Substitutions in an antibody Fv against a phage ABA sandwich domain-containing protein

The target is a phage ABA sandwich domain-containing protein from a Pseudomonadota bacterium, possibly a single domain of it: MLKNDPATMPASKTLNNLIAEEFMKLVPWPEQDPWKPGKLFKSRPAVEGEKPKPIEAPDYSGKIAPAWRVLEKINRQHPVELKSDITGQWFVKFGKRSVVGETAPLAICRAALLSLRPAREIEEDSSEY

The starting Fv, numbered sequentially along each chain, is: VH: EVQLQQSGAELVKPGASVKLSCTASGFNILVHAVHWVKQRPEKGLEWIGRIDLLLGKIKYDPKFQDKATITADTSSNTAYLQLSSLTSEDTAVYYCAGRKTYGLDYWGQGTTLTVSS VL: DIQMTQSPASLSASVGETVTITCRASGNINNRLAWYQQKQGKSPQLLVYNANTLKDGVPSRFSGSGSGTQYSLKINSLQPEDFGSYYCQHAYGSLWTFGGGTKLEIK

Predicted complex (target, then binder):
């Protein structure tokens, strides 16, 4: 039994950390408190001269504002479309690929992770690419 | 730096099962697929299958469908290969390999499995 | 399922020679072909992917070519460290297959 169900990974701190590190390329904070859960990253100060502080990953998978920054980064490499249907499902299309999520932030995060893979996956047995 | 560290050599009896491990560092198995490859000296490399946690897919070569079970534990960034009903034909070196691009970019050091009476 | 026929099975050559190893696929694999080198007692190492793209750090004396069902790995000016086994592998579709391998022995 898998401890995480990868096909249905929900909005979560785990997904936020993954987006932060693998897609947004935030720099991990070097001194992690072993007694606190969660992973910390260096902040990016808005004011010149201010030092980075330890922060949790932005809530990319739960909040539209951080998710929008993720979508903008996807859009640097691919044309994107974001739409919803009346049932409340959200769809992100990027290039020739698309993903679905229960919310826009979740769909955006899933798209970001899929965009890290080669443009055409080598799993062509089902012809659903 | 990417490393795939595999578990140590195994000596097992026919009919038993074994579970081999592959722990990754510098390579996140939630994003990138992990593959398993069997090598017997006279048979070359044989692809067993892969686990792709991002897409939620596990695929096996039909030859291994009833022999191998691939699983993963994301909290430890570890993939597993379980082999059941072992016979002498399962004696081999087993590699895990990670894919980041269009090929198997990173390989573990291999685990030697010996199935002997 | 797509089968890979790799030839020759073994090959002897001298340092400085140029050798070519071939793979034929039983169906079109759309350049989804990789080449691996395996030295005695070591894990395989990726040399070439997508038929003709060298992995970073691989010497330029290695080159891959081909399309459709016919592919080749060429090693120019053979060096002593090139001794070992070579495998092609297709990555088209859900089932991946390795070629039978070529053992390269240096005279």
């Amino acid at each position: 039994m898998l401890k995480n169900d990868p096909a249905t990974m929900p909005a979560s701190k785990t997904l936020n950390n993954l987006i932060a590190e693998e897609f947004m390329k935030l720099v991990p904070w070097p001194e992690q408190d072993p007694w606190k859960p969660g992973k910390l990253f260096k902040s990016r100060p808005a004011v010149e001269g201010e030092k980075p502080k330890p922060i949790e990953a932005p809530d990319y998978s739960g909040k539209i504002a951080p998710a929008w920054r993720v979508l903008e980064k996807i859009n640097r490499q691919h044309p994107v479309e974001l739409k919803s249907d009346i049932t409340g499902q959200w769809f992100v299309k990027f290039g020739k690929r698309s993903v679905v999520g229960e919310t826009a932030p979740l769909a955006i995060c899933r798209a970001a992770l899929l965009s890290l893979r080669p443009a055409r996956e080598i799993e062509e047995d089902s012809s659903e690419y | 730096e990417v490393q795939l560290q595999q578990s140590g050599a195994e000596l097992v009896k026919p009919g038993a099962s074994v579970k081999l491990s592959c722990t990754a560092s510098g390579f996140n198995i939630l994003v990138h697929a992990v593959h398993w490859v069997k090598q017997r000296p006279e048979k070359g490399l044989e692809w067993i299958g892969r686990i792709d946690l991002l897409l939620g897919k596990i695929k096996y070569d039909p030859k291994f469908q009833d022999k191998a079970t691939i699983t993963a534990d994301t909290s430890s960034n570890t993939a597993y290969l379980q082999l059941s009903s072992l016979t002498s034909e399962d004696t081999a070196v087993y590699y895990c390999a990670g894919r980041k691009t269009y090929g198997l970019d990173y390989w573990g050091q291999g685990t030697t499995l010996t199935v002997s009476s | 399922d797509i089968q890979m026929t790799q030839s020759p099975a073994s090959l002897s050559a001298s340092v400085g020679e140029t050798v070519t190893i071939t793979c034929r696929a039983s169906g079109n694999i759309n350049n989804r072909l990789a080449w691996y080198q395996q030295k005695q007692g070591k894990s395989p190492q990726l040399l070439v992917y997508n038929a003709n793209t060298l992995k970073d750090g691989v010497p330029s004396r290695f080159s891959g070519s081909g399309s459709g069902t016919q592919y080749s790995l060429k090693i120019n000016s053979l060096q002593p460290e090139d001794f070992g086994s070579y495998y092609c592998q297709h990555a088209y579709g859900s089932l991946w297959t390795f070629g039978g391998g070529t053992k390269l022995e240096i005279k």

All structures and effects described here come from computation, not from experiment.

In the heavy-chain N28E mutant, binding is predicted to be about as strong as in the starting design, our first template. The template cannot be placed reliably on the target, so N28, in CDR-H1, has no contacts to compare. The glutamate rests against the target's helical L18, a side chain with no charge to complement it. We keep N28.

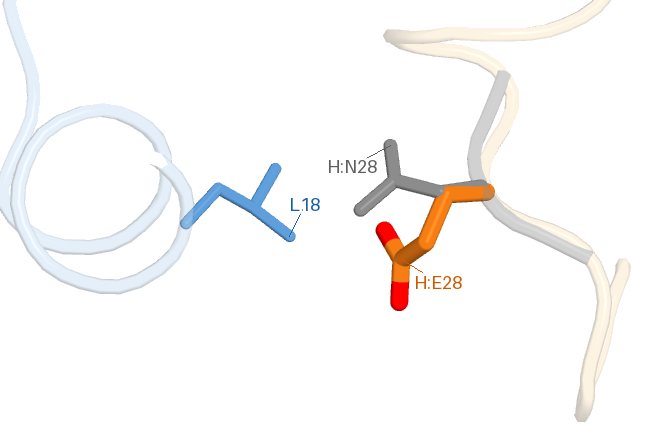
Heavy-chain N28E beside target L18, with the old binder laid onto the new pose, the old side chain gray, the new one orange and target residues blue. The close-ups each come from a single predicted structure, whose polar contacts are dashed; the text goes by what most predictions agree on, which may be fewer bonds.

Heavy-chain A33P, also in CDR-H1, probably makes a far better binder. Where the alanine version has no dependable pose, the proline packs against R117, in a target loop. Proline restricts the backbone and offers a small nonpolar ring, so it may both steady CDR-H1 and give the long arginine side chain a surface to lie on. This mutant becomes the template.

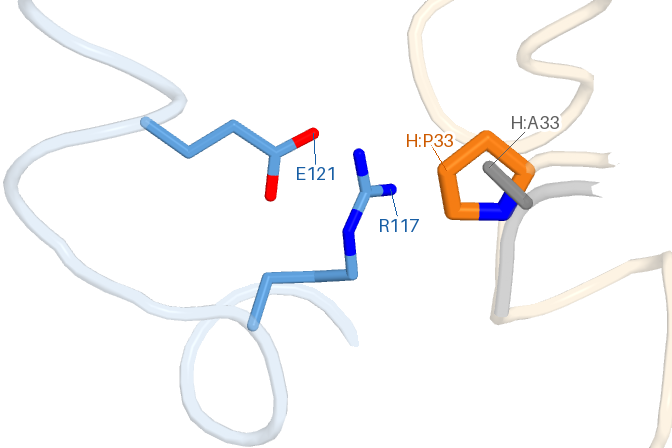
Heavy-chain A33P with target R117 and E121.

For heavy-chain L55F, the computed result is a loss in affinity. The CDR-H2 leucine only grazes target D5, L114, R117 and D125, whereas phenylalanine packs against target L114, R117, I122 and Y129. Heavy-chain L30 and T74 also gain contacts with target N4, and heavy-chain H32 a hydrogen bond to target E22. However, heavy-chain V31 loses its backbone hydrogen bond to target R117. The larger ring may disturb the fit around that arginine, so extra contact need not mean a better interface. L55 stays.

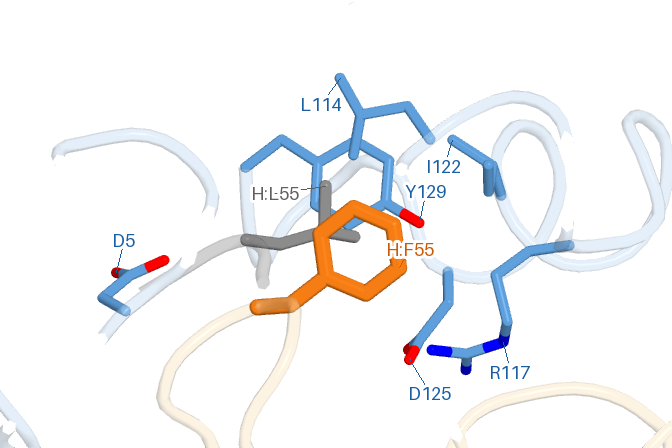
Heavy-chain L55F with target D5, L114, R117, I122, D125 and Y129.

The model suggests that heavy-chain K57G hinders recognition of the target. This CDR-H2 lysine lightly touches target L2, N4, D125 and S126, and glycine keeps no steady contact. A positive charge near the aspartate may be useful even without tight packing, and glycine may also loosen the loop. The template keeps K57.

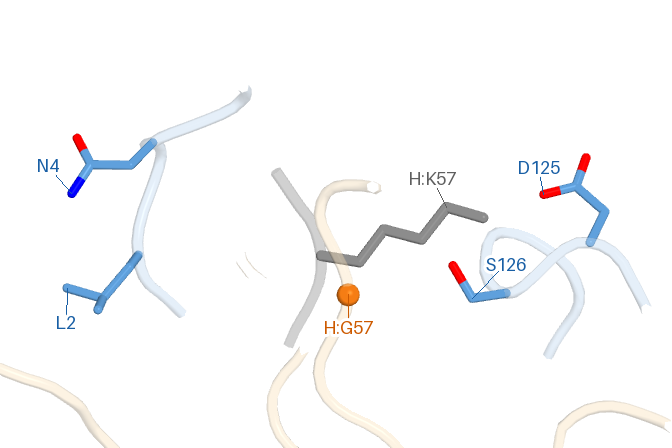
Heavy-chain K57G with target L2, N4, D125 and S126.

Heavy-chain L30S is a probable wash. Leucine at this CDR-H1 position packs against target M9 and L18, while the small, polar serine reaches only L18. The methionine contact therefore seems to contribute little. The template is unchanged.

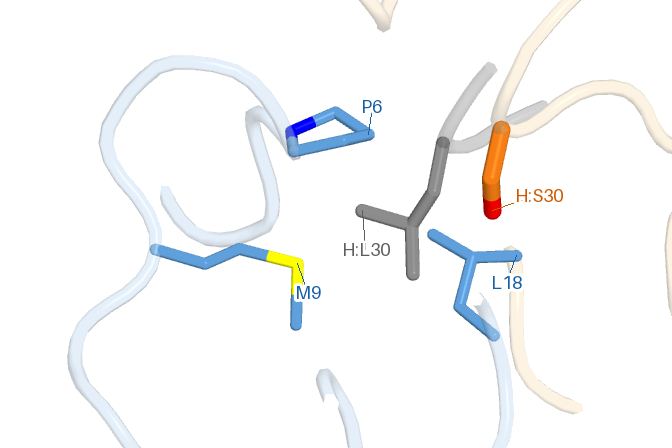
Heavy-chain L30S with target P6, M9 and L18.

Heavy-chain H32Y is predicted to improve binding greatly. The CDR-H1 histidine only brushes target L116 and R117, but tyrosine packs against R117, and an aromatic face is a good partner for arginine. The pose also shifts: heavy-chain I51 and L53 now pack against target P6, and heavy-chain I58 makes a backbone hydrogen bond to target D5. The gain may come from this reseating of CDR-H2 as well as from the ring itself. Y32 joins P33 in the template.

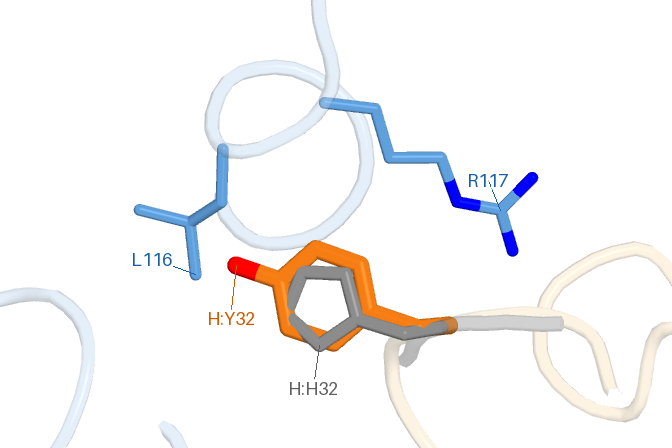
Heavy-chain H32Y with target L116 and R117.

In the heavy-chain Y102R mutant, predicted binding is far weaker than in the template. The CDR-H3 tyrosine packs against target P118 and A119 and hydrogen-bonds to the A119 backbone. Arginine instead lies against target E121 and forms a salt bridge with target E124. The pose moves, and although heavy-chain N28 gains packing on target L18, the CDR-H2 contacts with target P6 and D5 disappear. An exposed salt bridge is apparently poor compensation for the ring and the pose it supports. We keep Y102.

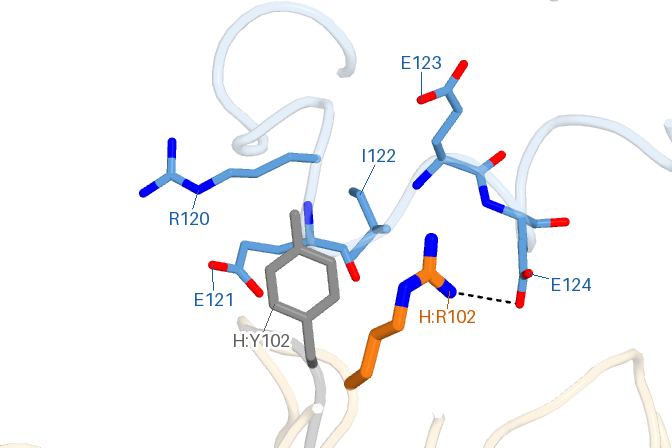
Heavy-chain Y102R with target R120, E121, I122, E123 and E124, the old binder laid onto the new pose.

Light-chain G93T is probably a neutral change. The glycine, in CDR-L3, skims target R120, E124 and S127, and threonine merely skims target I122. Neither engages the target firmly, and the substitution is not adopted.

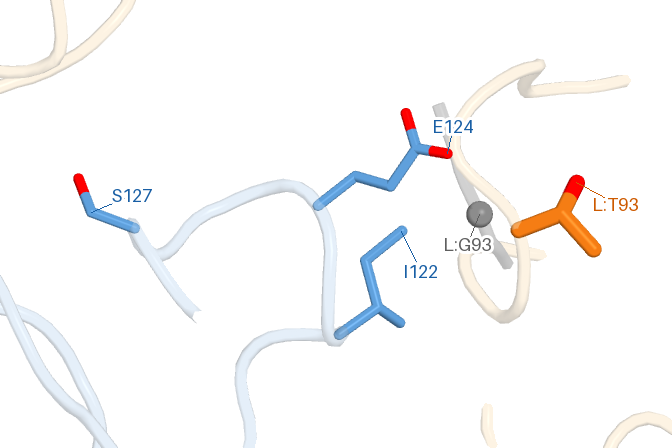
Light-chain G93T with target I122, E124 and S127.

For heavy-chain Y102F, we expect no real difference in affinity. Removing the hydroxyl removes the hydrogen bond to target A119, but the ring still packs against target P118, now along with R120 and E121. Taken with the arginine mutant, this suggests that the ring matters more than the hydroxyl. The template retains tyrosine.

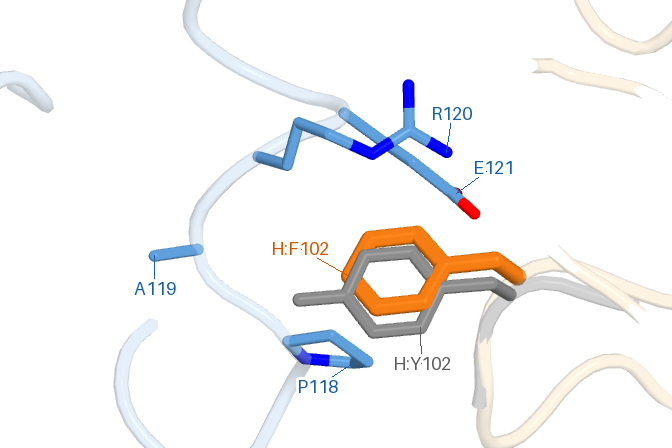
Heavy-chain Y102F with target P118, A119, R120 and E121.

The model suggests that heavy-chain Y32F leaves recognition about the same. Phenylalanine preserves the packing on target R117 and adds target L116. Here too the hydroxyl seems dispensable, and the advantage over histidine probably lies in the larger, less polar ring. Y32 stays.

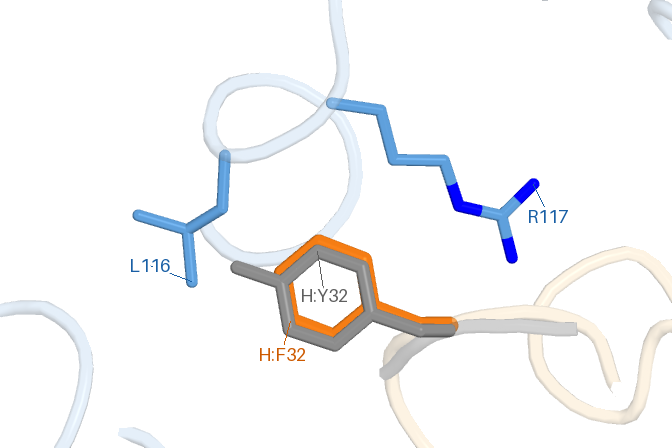
Heavy-chain Y32F with target L116 and R117.

Light-chain G93N likely makes little difference. Asparagine trades the glycine's faint contacts for an equally faint one with target E124, and its amide finds no hydrogen bond to the target. As with threonine, the position behaves like a tolerant edge of the interface, and glycine remains.

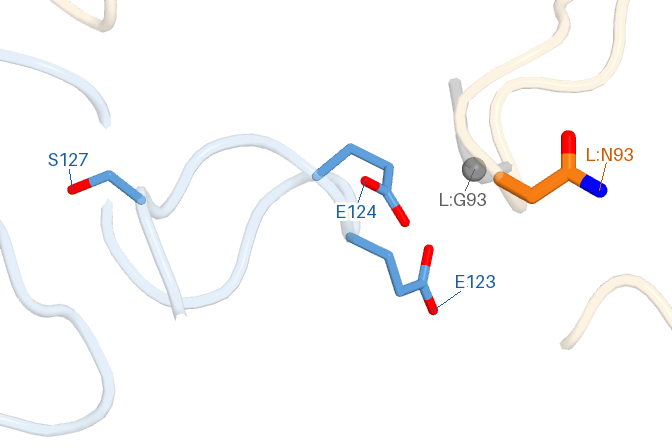
Light-chain G93N with target E123, E124 and S127.

Heavy-chain L54R is predicted to weaken binding severely. The CDR-H2 leucine packs against the target's helical L113 and L114 and the nearby R117. With arginine, no reliable pose is found, so there are no new contacts to inspect. A plausible reason is that a positive charge fits badly on a hydrophobic patch flanked by target R110 and R117. L54 is retained.

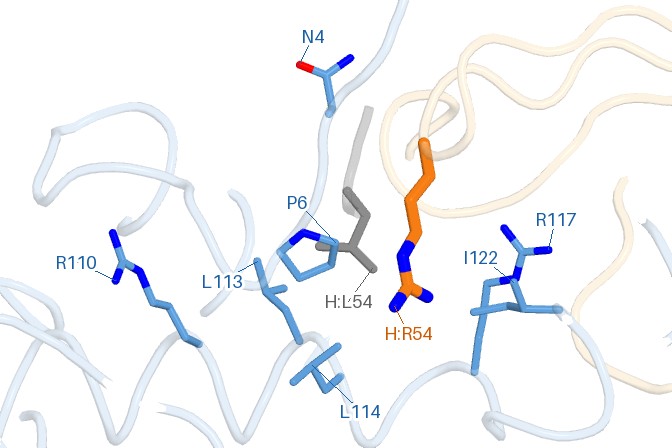
Heavy-chain L54R with target N4, P6, R110, L113, L114, R117 and I122.

In the mutant combining heavy-chain L30V and Y102F with light-chain R32Y and G93S, binding is predicted to be stronger than in the template. Heavy-chain V30 keeps the leucine's packing on target M9 and L18. Heavy-chain F102 covers target P118, A119 and R120, without the tyrosine's hydrogen bond. Light-chain S93, like the glycine, hardly touches the target. In CDR-L1, light-chain R32 only grazes target E121, whereas Y32 packs against target R120 and I122 and hydrogen-bonds to the I122 backbone.

Elsewhere, heavy-chain N28, L54 and T74 gain packing on target L18, R110 and M9, respectively, while heavy-chain I58 loses its bond to target D5. The new light-chain contacts are a tempting explanation, especially as Y102F alone is neutral, but the other substitutions are not tested singly and we cannot assign the gain. All four enter the template.

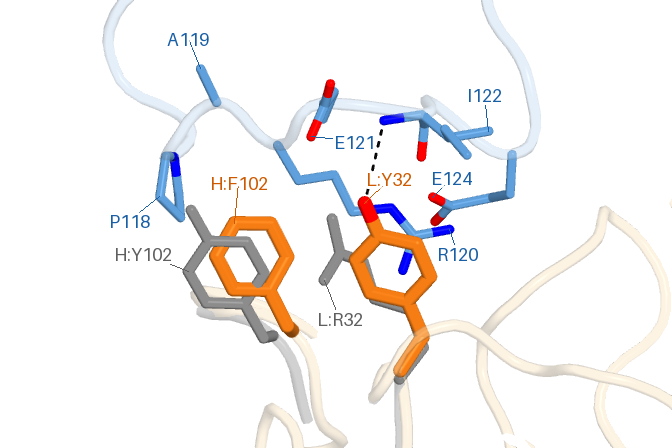
Heavy-chain Y102F and light-chain R32Y with target P118, A119, R120, E121, I122 and E124.

Light-chain Y32W is probably neutral. Tryptophan keeps the packing on target R120 and I122 but lacks the hydrogen bond to I122. The salt bridge from heavy-chain R99 to target E124 also goes, as does the backbone hydrogen bond from light-chain Y92 to target R120. The contacts do not explain why these losses cost so little. We keep tyrosine.

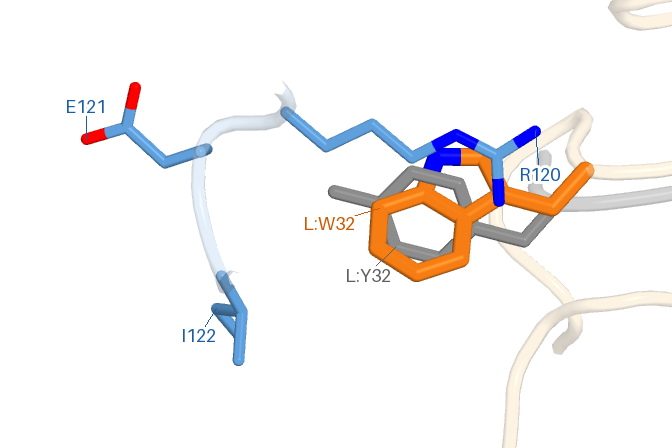
Light-chain Y32W with target R120, E121 and I122.

The best design thus carries heavy-chain L30V, H32Y, A33P and Y102F and light-chain R32Y and G93S. It has a confidently modelled interface and is predicted to bind far better than the start: VH: EVQLQQSGAELVKPGASVKLSCTASGFNIVVYPVHWVKQRPEKGLEWIGRIDLLLGKIKYDPKFQDKATITADTSSNTAYLQLSSLTSEDTAVYYCAGRKTFGLDYWGQGTTLTVSS VL: DIQMTQSPASLSASVGETVTITCRASGNINNYLAWYQQKQGKSPQLLVYNANTLKDGVPSRFSGSGSGTQYSLKINSLQPEDFGSYYCQHAYSSLWTFGGGTKLEIK

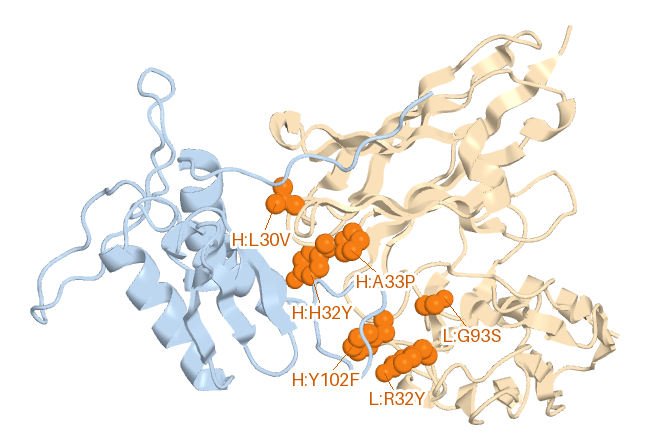
The final complex, with the target pale blue, the binder pale orange and side chains that differ from the start as orange spheres.

The predictions favor a binder that surrounds target R117, with proline at heavy-chain 33 and tyrosine or phenylalanine at heavy-chain 32, supported by a backbone hydrogen bond from heavy-chain V31 and a salt bridge from heavy-chain D52. They favor leucine at heavy-chain 54 against target L113 and L114, and nonpolar CDR-H2 residues against target P6. Along the target loop from P118 to I122, they favor an aromatic ring at heavy-chain 102 and, less certainly, at light-chain 32. Positive charge appears suited to the acidic stretch beyond, where heavy-chain R99 and R50 pair with target E124 and D125 and heavy-chain K57 bonds to the target S126 backbone.

Heavy-chain 28 and 30 and light-chain 93 appear tolerant of the substitutions tried. The changes to avoid, by these predictions, are arginine at heavy-chain 54 or 102, phenylalanine at heavy-chain 55 and glycine at heavy-chain 57.